Student: The target is an NADH:ubiquinone oxidoreductase 30kDa subunit domain-containing protein from the TACK group.

Target sequence: MSIADEIREKLRETLKDDYLDEKSDEYNRFYIRTHPNRIRETVKLLVDEFDGRLISISANDLGFEGFDLVYHFDFSHKEKSLHIAIKVRIPRSNPSIDSVADIAWSANWAERELMDLMGIKFVGHPDPRRLFLPYAWPSEEVA

Starting minibinder, 64 residues: SEKIRKLYYYLYQKGMEILINLYFKLRDKYGPENSDDIYELFAYLKFEFMKNLRKYMRKKIKKQ

The predicted pose of the binder on its target:
């Protein structure tokens, strides 16, 4: 049984009814949708139990449908080209989701990027200073 | 404006698709021993992409 099969089976067992959708492509990528309130549990499972590397978090604007947040995990150290993406959908009004920056260091930066770009609130982020952080203000240039 | 914001999000989304695809192509080609170097390259390219996109969009927003 492949590593991909093990991870997906574990996710189904853990998420149960919140395992909302699954798609795959020809590049050994799996896109798994869950509810936003399961994101911390899901990220923790992938990092702690399967040693996944969270590369980044991206976002897609869906207009009236809200935003899709995509958490990109690299498992290539376990199975060639294995990419697992966790997708959650958050509403456009007051977009928020729990932070995972305490679980995966790369999320610290990625979440700040999305706060700055799209105004998405990451609840519990250890350093919520969006515009002051390593993207320091283009300070003397900004009116 | 809504049109300028949609353009910003569209360019962001396309750029991120390209960068993530590139990351995995490099991981597939160069294997596990280069994983940190590949991640560092990805992070650098993402930083530069986000910086330039923000700079471009700041000029567009100023016109409002």

How does the binder sit?

Tutor: It lays two helices against the target. On helix 1, binder Y12 reaches between the target's strand at S58 and A59 and its helix at L117 and M118, while binder Y23, F24 and R27 gather around target D74. Helix 2 runs past target R53, I55, W109 and E113. All structures and binding outcomes here are computed estimates, not measurements.

Student: I'll call the best design so far the parent. The first step replaces Y with W at position 12 and Y with F at position 39. What happens?

Tutor: Y12 hydrogen-bonds to the backbone of target A59, and Y39 rests on target I55. The pair is expected to reduce affinity. F39 adds contact with target R53, but W12 loses the hydrogen bond and the binder shifts, so tryptophan may fit this site poorly.

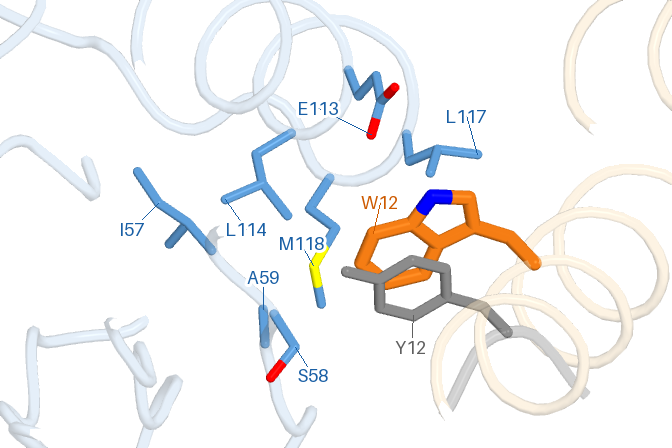
Y to W at position 12 near target S58, A59 and L117, with the old side chain gray, the new one orange and target residues blue. Here and below, any dashes link polar atoms that lie close in one sampled model; the text follows the consensus of the predictions, so the two can differ.

Student: What about Y to N at position 9, again with Y to F at position 39?

Tutor: Y9 lies against target D61, L117 and M118, and Y39 against I55. This is a predicted gain, and both replacements enter the parent. N9 hydrogen-bonds to target N60 and the D61 backbone, while F39 touches R53 and I55. A short amide plausibly suits that polar strand, though neither replacement is tested alone.

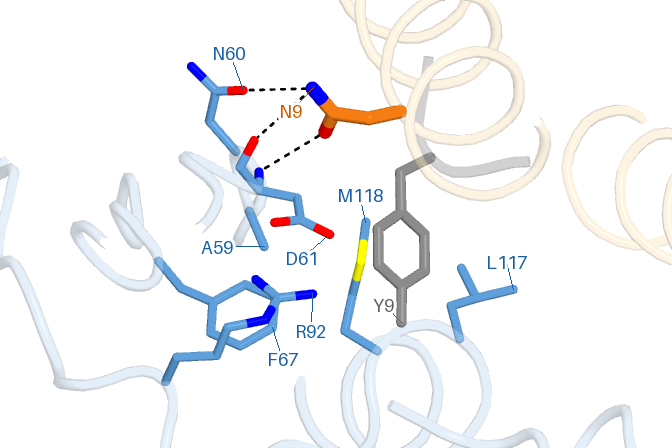
Y to N at position 9, near target N60 and D61.

Student: And R to T at position 5 with K to R at position 46?

Tutor: R5 touches target D61, close to positively charged R92; K46 touches target S56 and forms a salt bridge with E113. A large loss is predicted. T5 has no lasting contact, and binder N9 loses its bond to target N60. R46 keeps the bridge, so the cause may be lost contacts on helix 1 or arginine's bulk on helix 2.

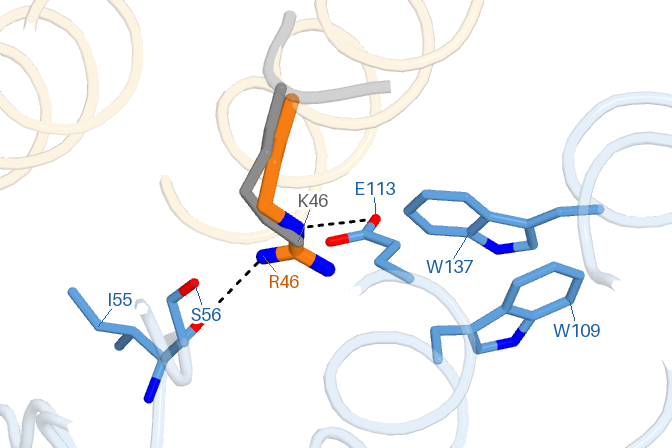
K to R at position 46, near target I55, S56 and E113.

Student: How about D to N at position 28 and F to M at position 47?

Tutor: D28 meets target K80 and hydrogen-bonds to S81; F47 leans on target W109 and F132. Predicted affinity is about the same, so the parent stays. N28 still bonds to S81 and M47 still touches W109, which may be enough.

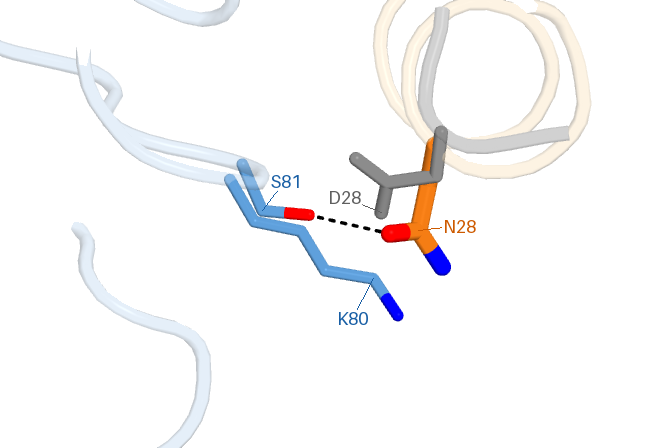
D to N at position 28, beside target K80 and S81.

Student: What comes of N to K at position 9 and R to N at position 54?

Tutor: N9 bonds to target N60 and D61. R54, on helix 2, bonds to the target's D116 backbone and touches L117 and F132. The result is a predicted loss. K9 gains a salt bridge to D61, but repulsion from target R92 may offset it. The shorter N54 keeps only F132.

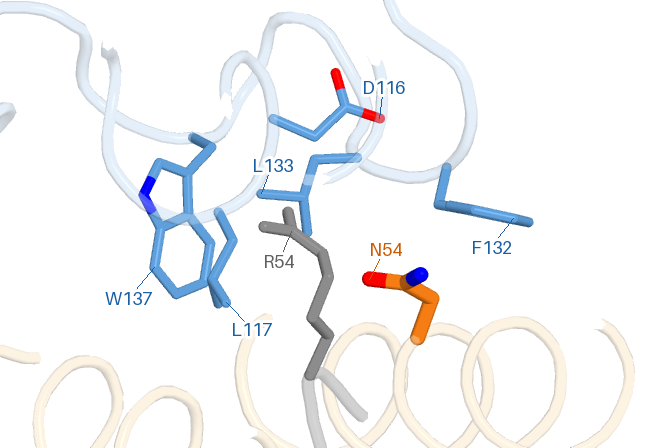
R to N at position 54, near target D116, L117 and F132.

Student: Suppose Y to W at position 12 comes with R to Q at position 27?

Tutor: Y12 bonds to target A59, and R27 forms a salt bridge with target D74 beside S76. This is expected to reduce affinity greatly. The bond and bridge both vanish, and the binder moves. Neutral glutamine cannot supply the charge pairing, which probably adds to the trouble at position 12.

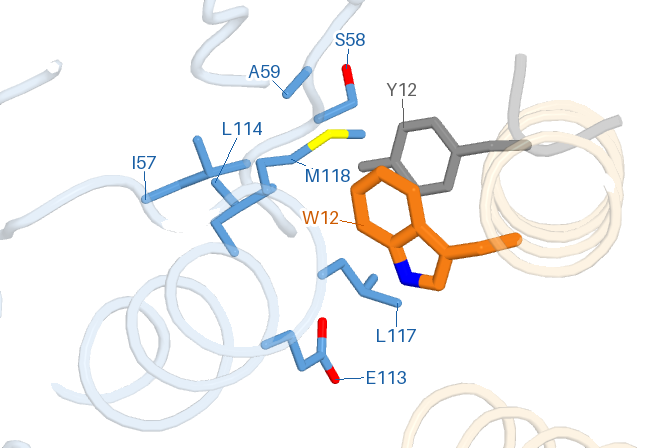
Y to W at position 12, among target S58, L114, L117 and M118.

Student: And Y to F at position 12 with F to V at position 24?

Tutor: Y12 sits against target S58, A59, L117 and M118, while F24 covers target I55, D74 and H83. The predicted loss is large. No reliable placement of the binder emerges, so contacts cannot explain it. Chemically, one replacement removes a hydroxyl and the other a broad ring, and either could matter.

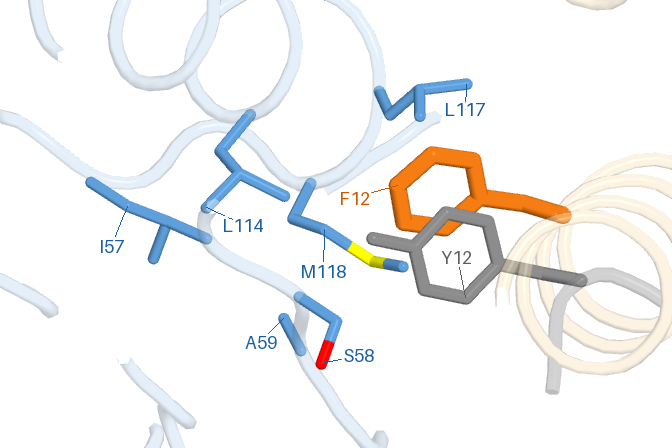
Y to F at position 12, with target S58, A59 and L117.

Student: What about D to E at position 28 and I to L at position 61?

Tutor: D28 bonds to target S81, and I61 touches target W137 and E141. Little change is predicted, and neither is kept. E28 stays against K80 and S81 without the hydrogen bonds, and L61 finds no stable partner, suggesting that the lost interactions contribute little.

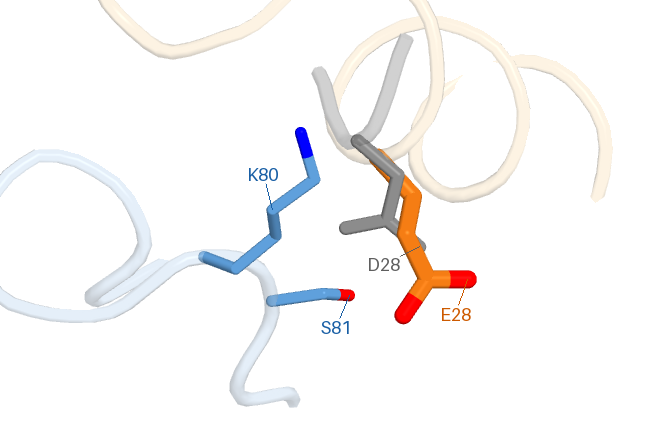
D to E at position 28, beside target K80 and S81.

Student: How do Y to V at position 12 and S to W at position 35 fare?

Tutor: Y12 spans the target's strand and helix, and S35 bonds through its backbone to target R53. They bring a large predicted loss. V12 makes no consistent contact, probably because it is too short. W35 lies on R53 and bonds to target D74, but binder D36 loses its salt bridge to R53.

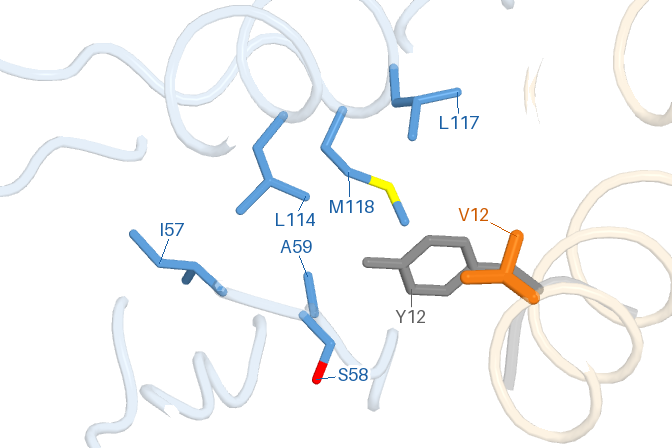
Y to V at position 12, with target A59, L117 and M118.

Student: Next, I to R at position 20 and F to Y at position 24?

Tutor: I20 rests on target H72, and F24 on target I55, D74 and H83. Affinity is expected to fall sharply. R20 still touches H72 and Y24 gains a hydrogen bond to H83, yet the binder shifts. This patch may accommodate larger, more polar groups poorly.

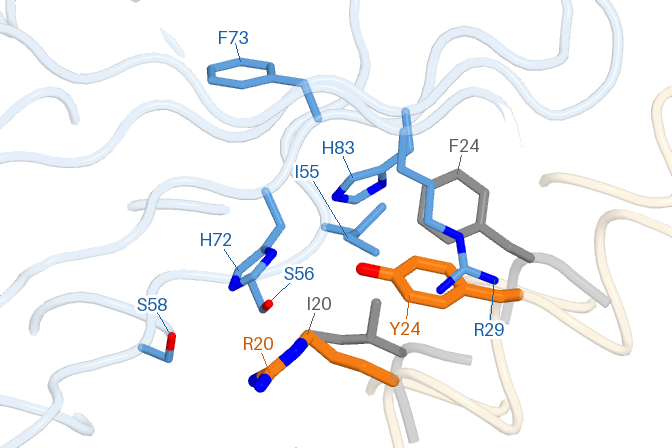
I to R at position 20 and F to Y at position 24, near target R29, I55, H72 and H83.

Student: What of D to E at position 36 and R to K at position 54?

Tutor: D36 pairs with target R53, while R54 meets target D116, L117 and F132. The prediction is essentially level, so the parent stands. E36 preserves the salt bridge, and K54 forms one with D116, though near the target's positive R130. Keeping both charges probably makes this step tolerable.

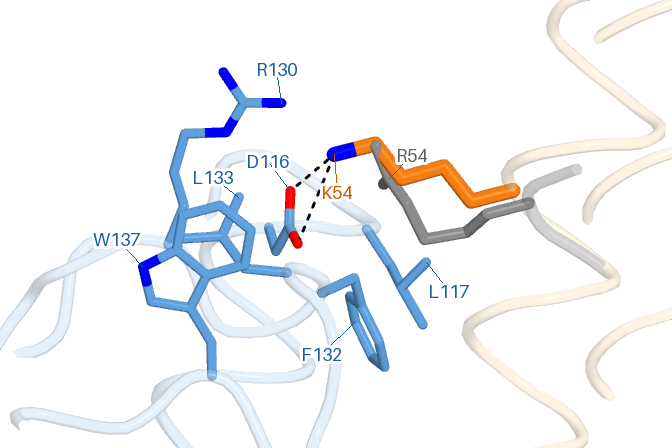
R to K at position 54, near target D116, L117 and R130.

Student: And Y to A at position 8 with Y to Q at position 23?

Tutor: Y8 touches target L117; Y23 lies on target I55 and hydrogen-bonds to D74. This step is expected to reduce affinity markedly. A8 loses contact, Q23 only grazes I55, and the binder shifts, giving up interactions with target R53. The ring at position 23 may help seat that whole region.

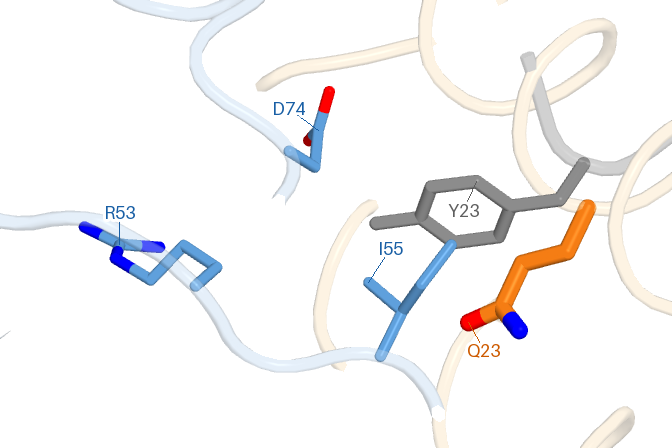
Y to Q at position 23, near target R53, I55 and D74.

Student: What follows from I to N at position 20 and F to L at position 39?

Tutor: I20 contacts target H72, and F39 contacts target R53 and I55. A large predicted loss follows. N20 merely brushes the surface, L39 keeps only I55, and binder S35 loses its bond to R53. Poorer nonpolar coverage of the target's strands is a likely cause.

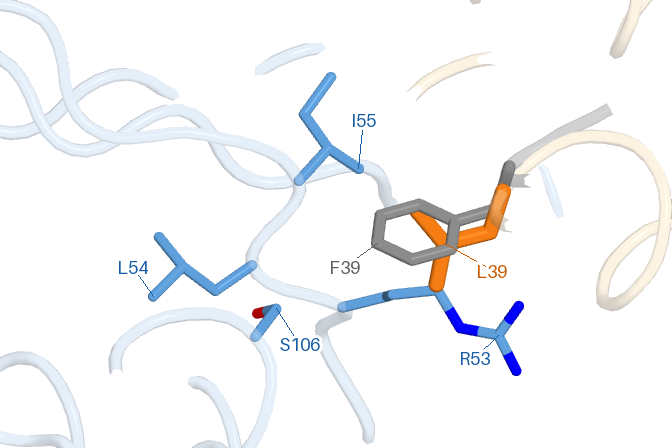
F to L at position 39, near target R53, I55 and S106.

Student: How about S to Q at position 35 and R to W at position 54?

Tutor: S35 bonds to target R53, and R54 to the target's D116 backbone. Expected affinity hardly moves, and neither is carried forward. Q35 also bonds to R53, while W54 lies against target L117, F132 and Y135, perhaps trading a hydrogen bond for nonpolar contact.

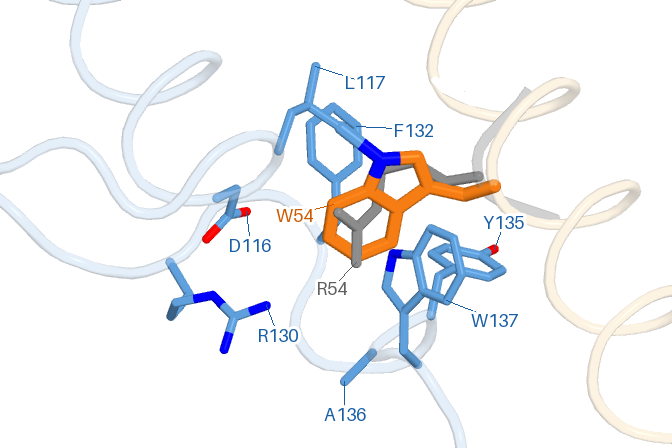
R to W at position 54, near target L117, F132 and Y135.

Student: What if R to W at position 54 comes with Y to V at position 12?

Tutor: Both old residues touch target L117, and Y12 also holds target A59. Here the prediction is a large loss. V12 scarcely reaches A59, binder N9 and Q13 lose hydrogen bonds, and W54 touches only L117. Since W54 is tolerated in the previous step, valine is the likelier cause.

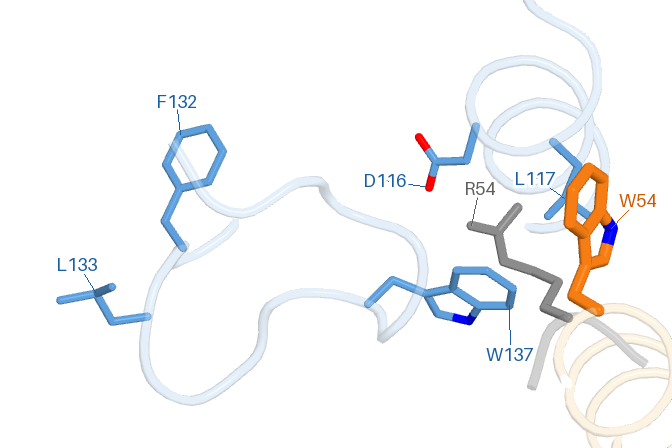
R to W at position 54, with target D116, L117 and F132.

Student: And F to N at position 24 with M to N at position 50?

Tutor: F24 covers target I55, D74 and H83; M50 covers target E113, L117 and F132. The pair is expected to reduce affinity. N24 hydrogen-bonds to H83 and N50 to E113, but those bonds apparently fail to repay the nonpolar contact surrendered.

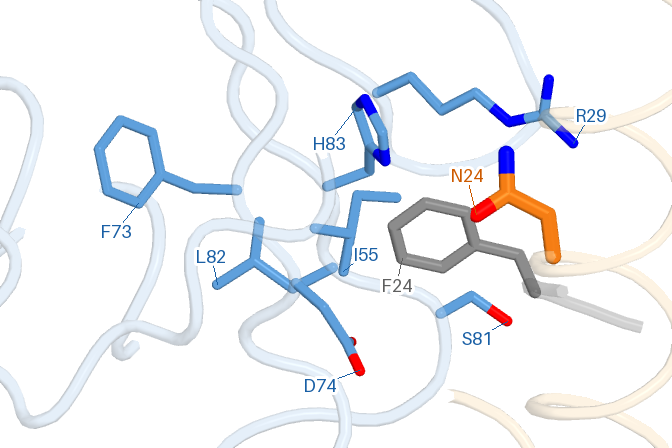
F to N at position 24, near target I55, D74 and H83.

Student: What about Y to K at position 8 and I to A at position 61?

Tutor: Y8 leans on target L117, and I61 on target W137 and E141. This is expected to enhance affinity, and both join the parent. K8 still touches L117 and adds a hydrogen bond to its backbone, while A61 has no persistent contact. The new bond is a plausible reason, but the two effects are not separated.

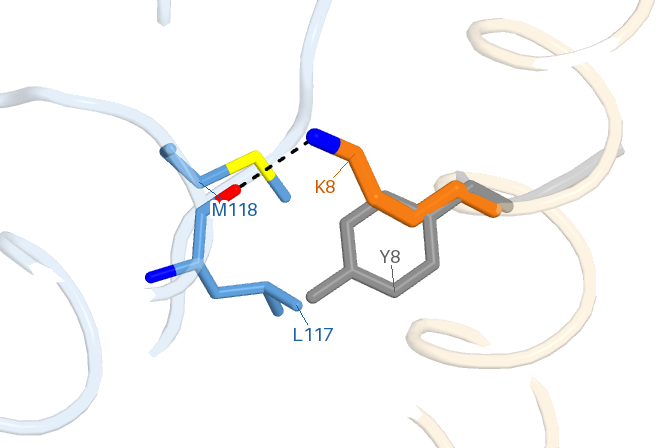
Y to K at position 8, beside target L117 and M118.

Student: And M to L at position 16 with D to S at position 28?

Tutor: M16 skims target S56 and S58, while D28 engages target K80 and S81. No appreciable change is predicted, so the parent remains. L16 settles against S58, and S28 hardly reaches S81. The effects could cancel, though position 28 also appears tolerant in earlier steps.

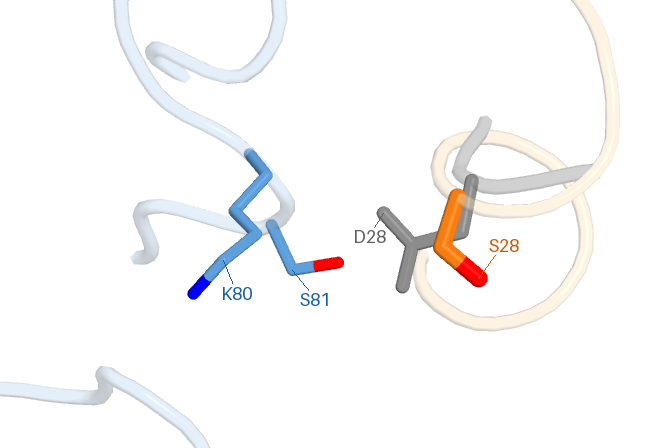
D to S at position 28, beside target K80 and S81.

Student: Which design comes out best overall?

Tutor: The one with Y to K at position 8, Y to N at position 9, Y to F at position 39 and I to A at position 61. It shows a large predicted gain over the start, and its interface is modelled with confidence.

Final sequence: SEKIRKLKNYLYQKGMEILINLYFKLRDKYGPENSDDIFELFAYLKFEFMKNLRKYMRKKAKKQ

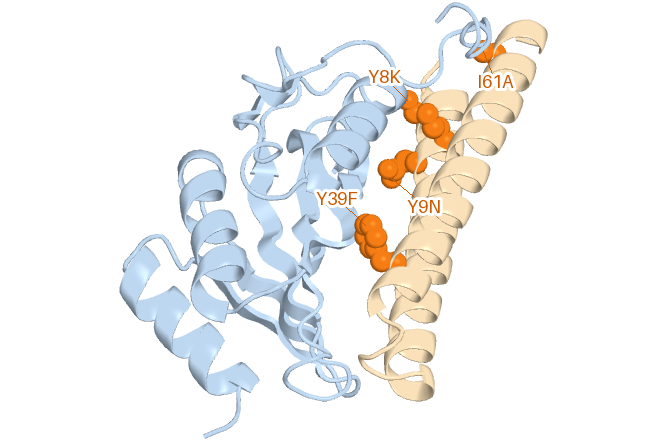
The whole final complex, with the target pale blue, the binder pale orange and side chains that differ from the start as orange spheres.

Student: So what does this target want from a binder?

Tutor: Because replacements come in pairs, lessons about single positions are inferences. The predictions favor tyrosine at binder position 12, with its ring against target L117 and M118 and a hydrogen bond to the A59 backbone. Every step placing W, F or V there is a predicted loss. Nearby, they favor polar side chains that reach the target's backbone, as binder K8 and N9 do.

Over target I55, H72 and H83, they favor nonpolar and aromatic coverage from binder I20, Y23, F24 and F39, with binder M50 covering target L117. Charges complement the target: binder R27 pairs with D74, binder D36 with R53 and binder K46 with E113. Binder positions 28 and 61 look permissive, and position 54 can accept lysine or tryptophan.

The predictions argue against shrinking the central nonpolar side chains or making them polar, even for a new hydrogen bond. They also suggest caution about removing the charge opposite target D74 or adding positive charge beside target R92.